# Comparing minibinder mutations against an Hsp90 activator homologue

The target is the Activator of Hsp90 ATPase homologue 1/2-like C-terminal domain-containing protein from Bacteroidota.

Target sequence, possibly a single domain: MALQALYYSIHIQAAPEEVHRIMLDREHYRDWTQPFSPTSDVRGDWSEGAEIYFISRDEQGKEMGMISVIDKNIPGEVIAIRHIGIFGDGTEQYSGEQVDGWKHAYEIYRFKPADGGTLLTCSMEISEPEHGQMFNSLWPQALNRLKNICEQQADHGKE

Starting binder sequence: FSPDYYNGYVDLDKGSIEELEKYLAFVIDLRDFFEELGILSKESDANLRMLMREIRDKIEEKKAQ

Predicted complex (target, then binder):
């Protein structure tokens, strides 16, 4: 069986550049990604070529997560994130059994003007089908949180 | 209700013909988008094409039922 490509899309009644800006803002990022982890956070730089860390914390508060590279970041159009390693317990790991199966897999957000707002599509490549079923539960929750944040800010701006 | 929570993970055996046709269209578009961005490796191209073939084969299988 071939590697699967997952996708999730949502319509957000806000301009593509506004959705993009809110998505990457650290405080909003921590909010909309909570379905994946209550301690979800991000450290680093979203500029093209930069390494970026997607963080969660264990029961002792120690950081762990994903190390990625931002291959593309065009405001209001695309964010392409390439996953390259993991970190935890004070170490970074870029190869081996825990990494090699998904190293260089992409997570991509596409922003398309639609119906006065944005059609946002998140896609990712996976090799483990059981993760896909879990993501079918989590991604809609996260994207709906992002939608609510964006649309609340749009309503505020009309005042 | 959001109209667009269509499914990154599609169980090829359980998906309807309509769901599989939408998934196939997405995979075709994704491959074209990777190429446009300059991130389509030989390995990714082969994998996405294989996935397209698996989806097409499953659609034909379901149509024969």
């Amino acid at each position: 069986m071939a590697l699967q490509a997952l996708y999730y899309s949502i319509h957000i009644q806000a301009a593509p550049e506004e959705v993009h800006r809110i998505m990457l803002d650290r405080e909003h990022y921590r909010d909309w990604t909570q379905p994946f982890s209550p301690t979800s956070d991000v450290r680093g730089d979203w500029s093209e070529g930069a390494e970026i860390y997607f963080i969660s914390r264990d029961e002792q508060g120690k950081e762990m997560g994903m190390i990625s590279v931002i291959d593309k970041n065009i405001p209001g159009e695309v964010i392409a994130i390439r996953h390259i390693g993991i970190f935890g317990d004070g170490t970074e790991q870029y190869s081996g059994e825990q990494v090699d199966g998904w190293k260089h897999a992409y997570e991509i957000y596409r922003f398309k003007p639609a119906d006065g707002g944005t059609l946002l599509t998140c896609s990712m490549e996976i090799s483990e089908p059981e993760h896909g079923q879990m993501f079918n539960s989590l991604w809609p929750q996260a994207l709906n949180r992002l939608k609510n944040i964006c649309e609340q800010q749009a309503d505020h701006g009309k005042e | 209700f959001s109209p667009d929570y269509y499914n990154g993970y599609v169980d090829l055996d359980k998906g309807s013909i309509e769901e599989l046709e939408k998934y196939l269209a997405f995979v075709i578009d994704l491959r074209d988008f990777f190429e446009e961005l300059g991130i389509l490796s030989k390995e990714s191209d082969a994998n996405l094409r294989m996935l397209m073939r698996e989806i097409r084969d499953k659609i034909e299988e379901k149509k024969a039922q």

All structures and binding effects described here are computed predictions, with no experimental test behind them.

## Trial 1

Q: What follows from mutating F to M at position 34, in the binder's first helix?

A: The modelled interaction gets much stronger, and this variant becomes the baseline, the design on which further mutations are made. M34 still rests against target Y106 and I108 but gives up F34's contact with target E125, which now hydrogen-bonds to binder S44. The flexible chain may preserve hydrophobic packing while leaving the acidic group room for a polar partner.

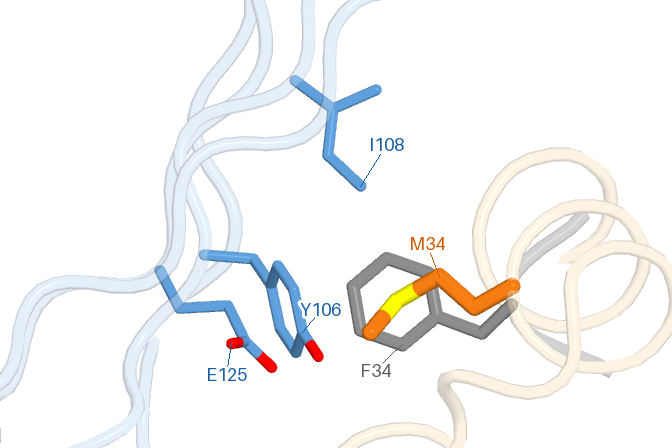
F to M at position 34, with the old side chain gray, the new one orange, and target Y106, I108 and E125 blue. Here and below, any dashes link polar atoms that lie close in one sampled model; the text goes by what most predictions agree on, which may be fewer bonds.

## Trial 2

Q: How does P to S at position 3, in the binder's opening loop, fare?

A: It is predicted to be neutral, so the baseline keeps P3. Contact moves from target H11 to neighbouring I10, apparently an even exchange.

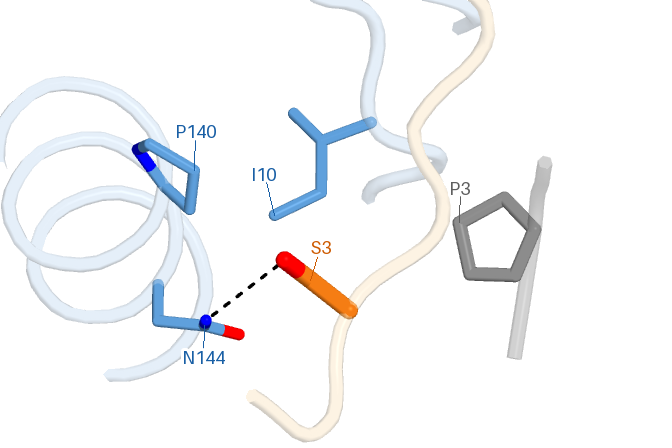
P to S at position 3 near target I10, P140 and N144, with the old binder overlaid on the new pose.

## Trial 3

Q: What is the effect of Y to P at position 6, in the same loop?

A: The result is a predicted gain, and P6 joins the baseline. Y6 lies against target Y7, whereas proline only grazes it and binder Y5 takes up that packing. Binder N47 also moves from target A2 to L3, and binder L51 meets target Q4. Proline restricts the backbone, so it may help by shaping the loop.

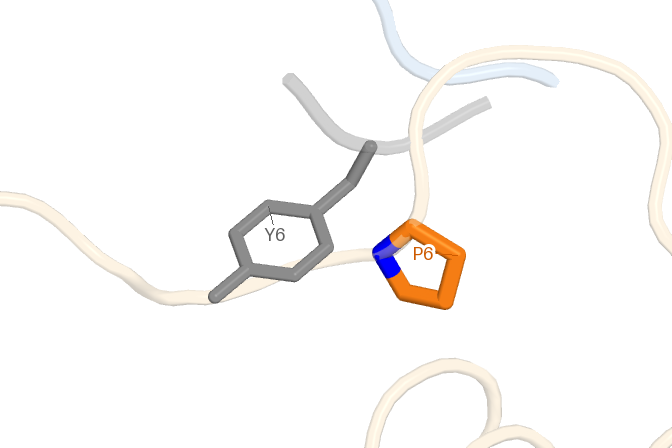
Y to P at position 6, with the old binder overlaid on the new pose and no target residue near enough to draw.

## Trial 4

Q: What happens with F to I at position 26, in the first helix?

A: A large predicted loss follows, and F26 stays. Its ring spans target A5, L6, Y7 and S123, while isoleucine reaches only Y7. Binder L30 picks up S123, but this apparently cannot replace a broad aromatic face lying across the target's strands.

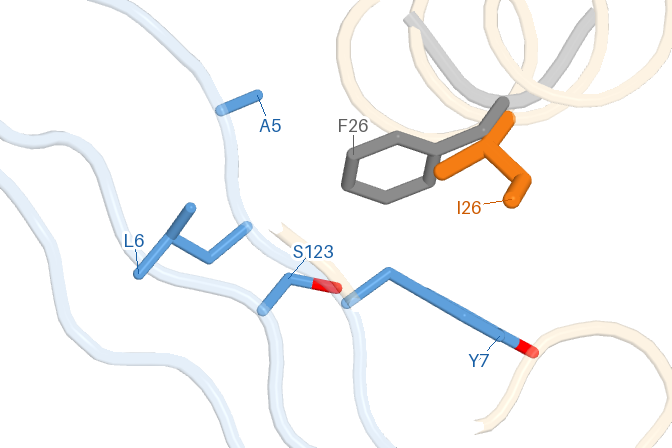
F to I at position 26, with target A5, L6, Y7 and S123.

## Trial 5

Q: How does the opening loop take G to I at position 8?

A: The modelled interaction gets much weaker, so G8 remains. The backbone hydrogen bond to target Y7 survives and isoleucine adds packing there, but binder Y5 loses its own contact with that residue. The new bulk may crowd the loop or disfavor a backbone shape that glycine adopts easily.

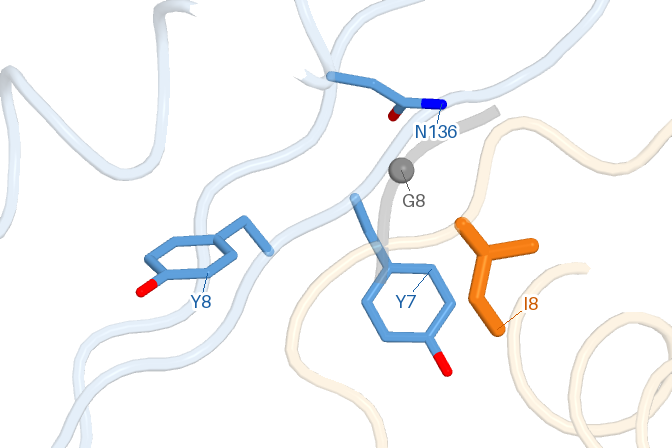
G to I at position 8, with target Y7, Y8 and N136.

## Trial 6

Q: What does Y to Q at loop position 5 do?

A: It is predicted to be deleterious and is dropped. Packing against target Y7 gives way to a faint contact with target S9, although binder L37 gains contact with target K72. Polar glutamine is probably a poor substitute for the ring's nonpolar surface.

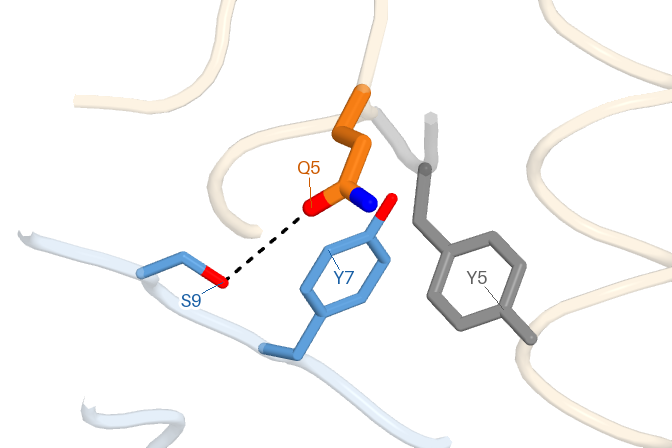
Y to Q at position 5, with target Y7 and S9.

## Trial 7

Q: What comes of D to I at position 29, in the first helix?

A: Predicted binding weakens, and the baseline is unchanged. D29 forms a salt bridge with target R110, whereas isoleucine finds no lasting target contact. The likely cost is losing a charge pair with nothing in return.

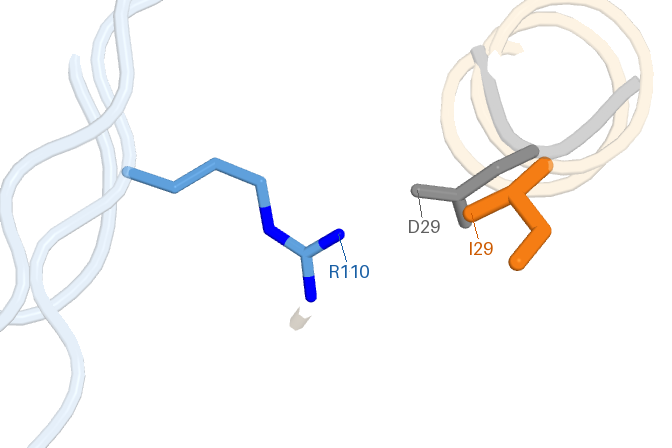
D to I at position 29, with target R110.

## Trial 8

Q: What happens when M to F at position 34 accompanies L to K at position 48, in the second helix?

A: The pair is predicted to be neutral and is not adopted. F34 regains contact with target E125, and K48 forms a salt bridge with that glutamate, which L48 only brushes. Binder S44 loses its bond to E125 and binder I39 leaves target K72, while binder N47 gains contacts with target A2 and L3. Given trial 1, the salt bridge may offset a cost of phenylalanine, but K48 is not tested alone.

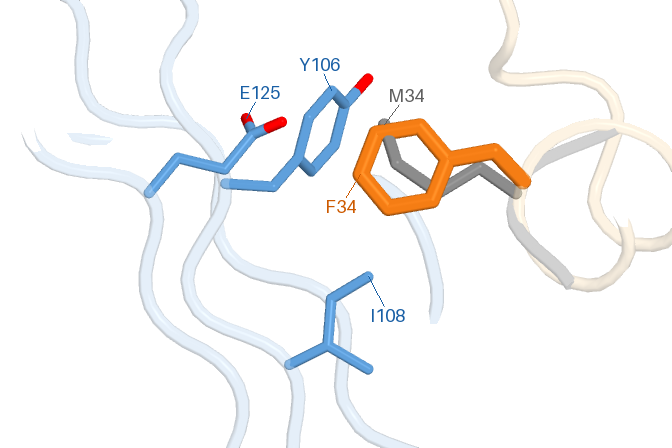
M to F at position 34, with target Y106, I108 and E125.

## Trial 9

Q: How does L to A at position 48 compare with the baseline?

A: Modelled binding is about the same, and L48 stays. Its marginal contact with target E125 disappears, as does binder S44's hydrogen bond, while binder L30, L37 and M50 gain packing. The leucine seems to contribute little.

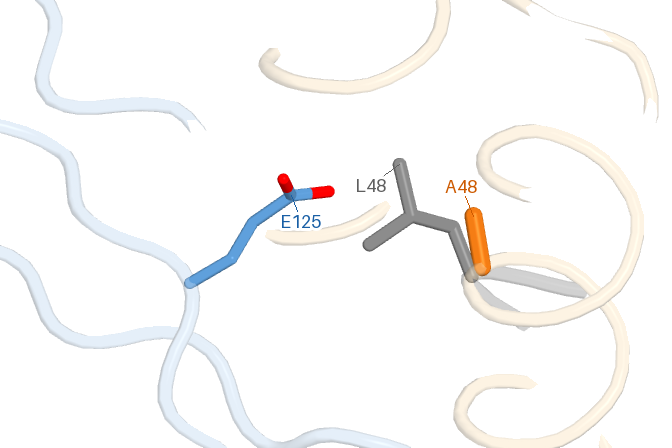
L to A at position 48, with target E125.

## Trial 10

Q: What results from Y to L at position 5 together with I to A at position 39, in the loop between the helices?

A: The combination is predicted to be tolerated, without displacing the baseline. L5 has no stable target contact, and A39 keeps target Y106 but loses K72. Binder F26 also sheds some packing, while binder N7 hydrogen-bonds to target S9, and binder V10 and Y23 to target Q4. These changes may cancel, though neither mutation's share can be separated.

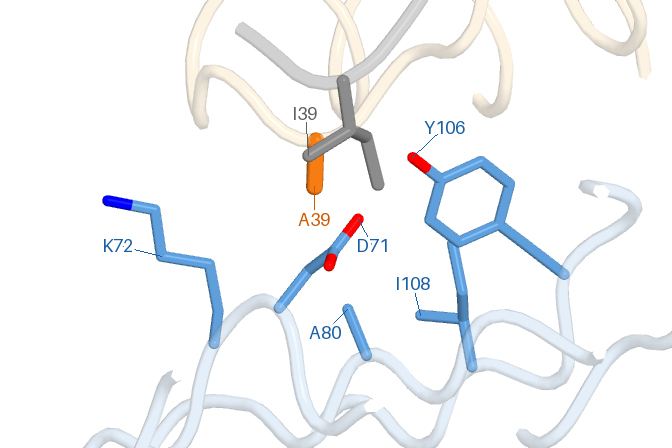
I to A at position 39, with target D71, K72, A80, Y106 and I108.

## Trial 11

Q: What is the effect of I to L at position 39?

A: This is a predicted loss, so I39 is retained. Leucine keeps target K72 and Y106 and adds D71, while binder L30 gains target S123. The contacts do not explain the decline.

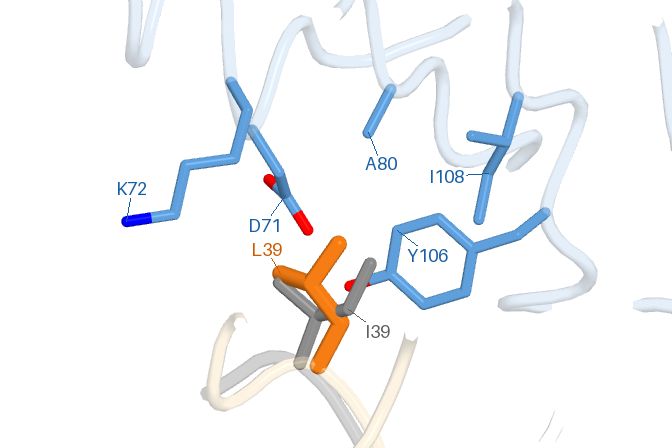
I to L at position 39, with target D71, K72, A80, Y106 and I108.

## Trial 12

Q: How does F to A at position 33, in the first helix, fare?

A: It is predicted to be severely damaging, and F33 stays. The ring covers target V78, I108 and R110, while alanine touches only R110. A methyl group probably leaves this largely hydrophobic patch uncovered, and new packing of binder L30 against target S123 does not make up for it.

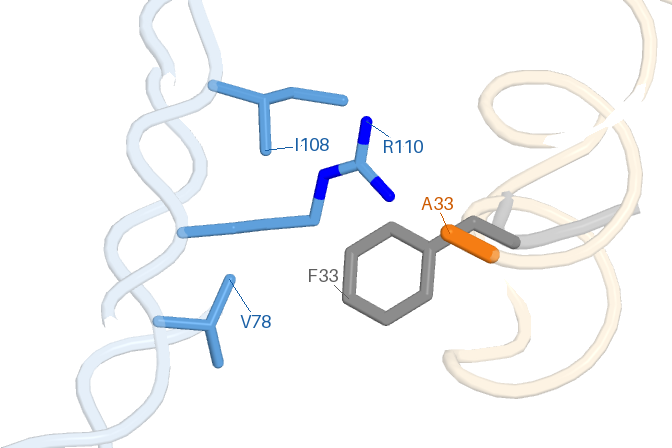
F to A at position 33, with target V78, I108 and R110.

## Trial 13

Q: What follows from F to L at position 26?

A: The modelled interaction gets weaker, and the baseline stands. Leucine packs against target Y7 and hydrogen-bonds to it through the backbone, but loses target A5, L6 and S123. Binder L30 and L37 gain some packing. The penalty is smaller than with isoleucine, yet neither aliphatic chain seems able to match the ring's reach.

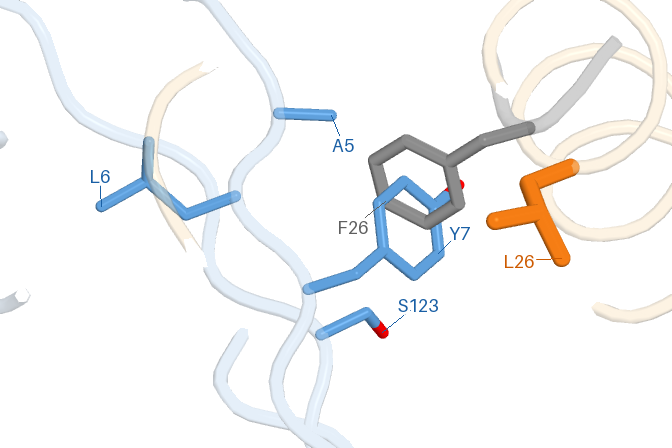
F to L at position 26, with target A5, L6, Y7 and S123.

## Trial 14

Q: What does P to V at position 6 do?

A: It is predicted to be deleterious, so P6 remains. Where proline skims target Y7, valine makes a backbone hydrogen bond with target S9. However, the binder shifts, its Y5 leaving target Y7 as its L37 meets target K72. This fits the idea that proline helps position the loop.

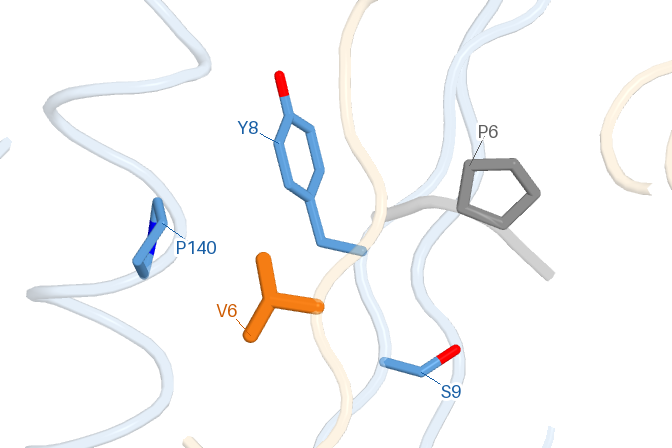
P to V at position 6 near target Y8, S9 and P140, with the old binder overlaid on the new pose.

## Trial 15

Q: What happens when N to Q at loop position 7 is combined with D to W at position 29?

A: The pair is predicted to be advantageous, and both enter the baseline. Binder N7 only brushes target Y7, Y8, S9 and N136, whereas the longer Q7 hydrogen-bonds with S9, including its backbone. W29 replaces the salt bridge to target R110 with packing, plausibly because aromatic rings pair well with arginine. Either mutation, or both, could account for the gain.

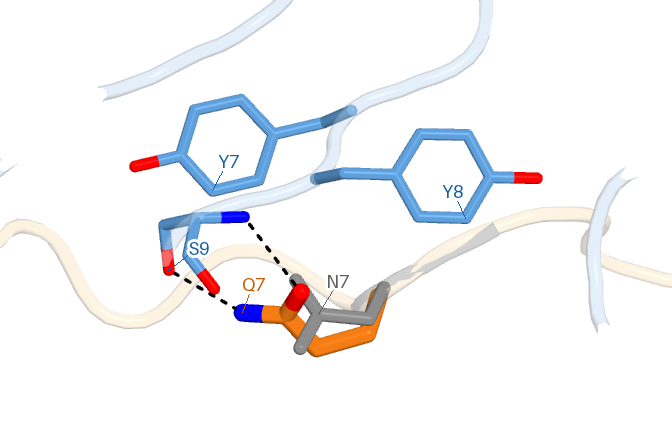
N to Q at position 7, with target Y7, Y8 and S9.

## Trial 16

Q: How does I to V at position 39 compare?

A: Predicted binding is essentially unchanged, and I39 stays. Valine keeps the contacts with target K72 and Y106, suggesting that isoleucine's extra carbon is dispensable.

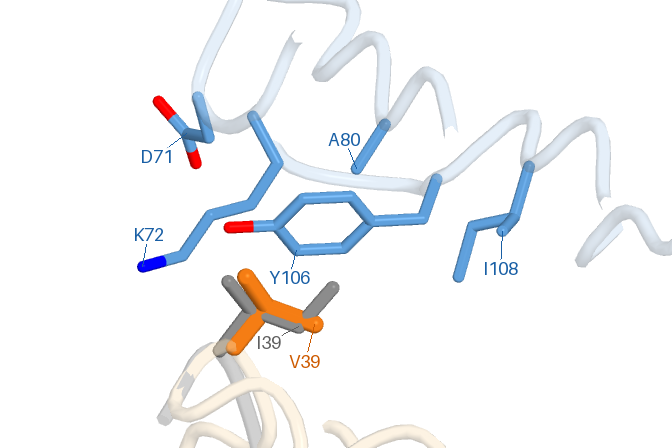
I to V at position 39, with target D71, K72, A80, Y106 and I108.

## Trial 17

Q: What comes of P to A at position 6?

A: The predicted loss is large, and P6 is kept. Alanine trades a light touch on target Y7 for packing against Y8, and binder F33 gains target I108. However, binder Y5 loses target Y7, and binder Q7 loses its hydrogen bonds to target S9. A more flexible loop probably holds these neighbours less well.

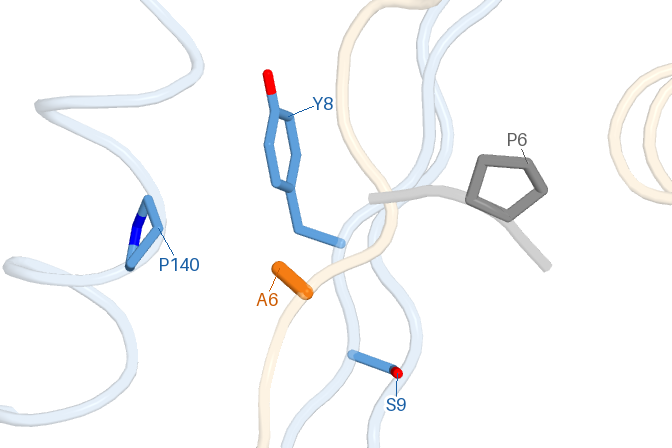
P to A at position 6 near target Y8, S9 and P140, with the old binder overlaid on the new pose.

## What the target wants from a binder

The best design comes from trial 15. It carries P6, Q7, W29 and M34, and its modelled interaction is much stronger than the starting binder's.

Final sequence: FSPDYPQGYVDLDKGSIEELEKYLAFVIWLRDFMEELGILSKESDANLRMLMREIRDKIEEKKAQ

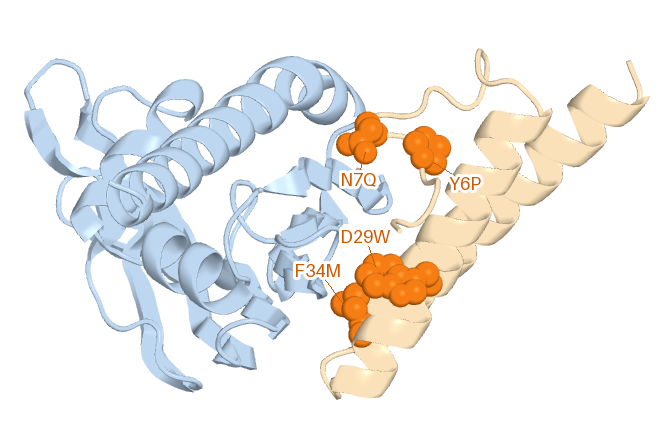
The final complex, with the target pale blue, the binder pale orange, and side chains that differ from the start as orange spheres.

In the binder's first helix, the predictions favor aromatic F26 across target A5, L6, Y7 and S123, aromatic F33 over target V78 and R110, and flexible M34 against target Y106 and I108. Position 29 appears to need a partner for target R110, either aspartate or, tested only alongside Q7, tryptophan.

In the opening loop, they favor rigid P6 and small G8, with Y5 against target Y7 and Q7 hydrogen-bonding to target S9. Binder positions 3 and 48 look more permissive, and position 39 accepts valine as well as isoleucine.

They argue against smaller aliphatic residues at 26 or 33, replacing P6, glutamine at 5, isoleucine at 8 or 29, and leucine at 39, even where such a mutation adds a contact.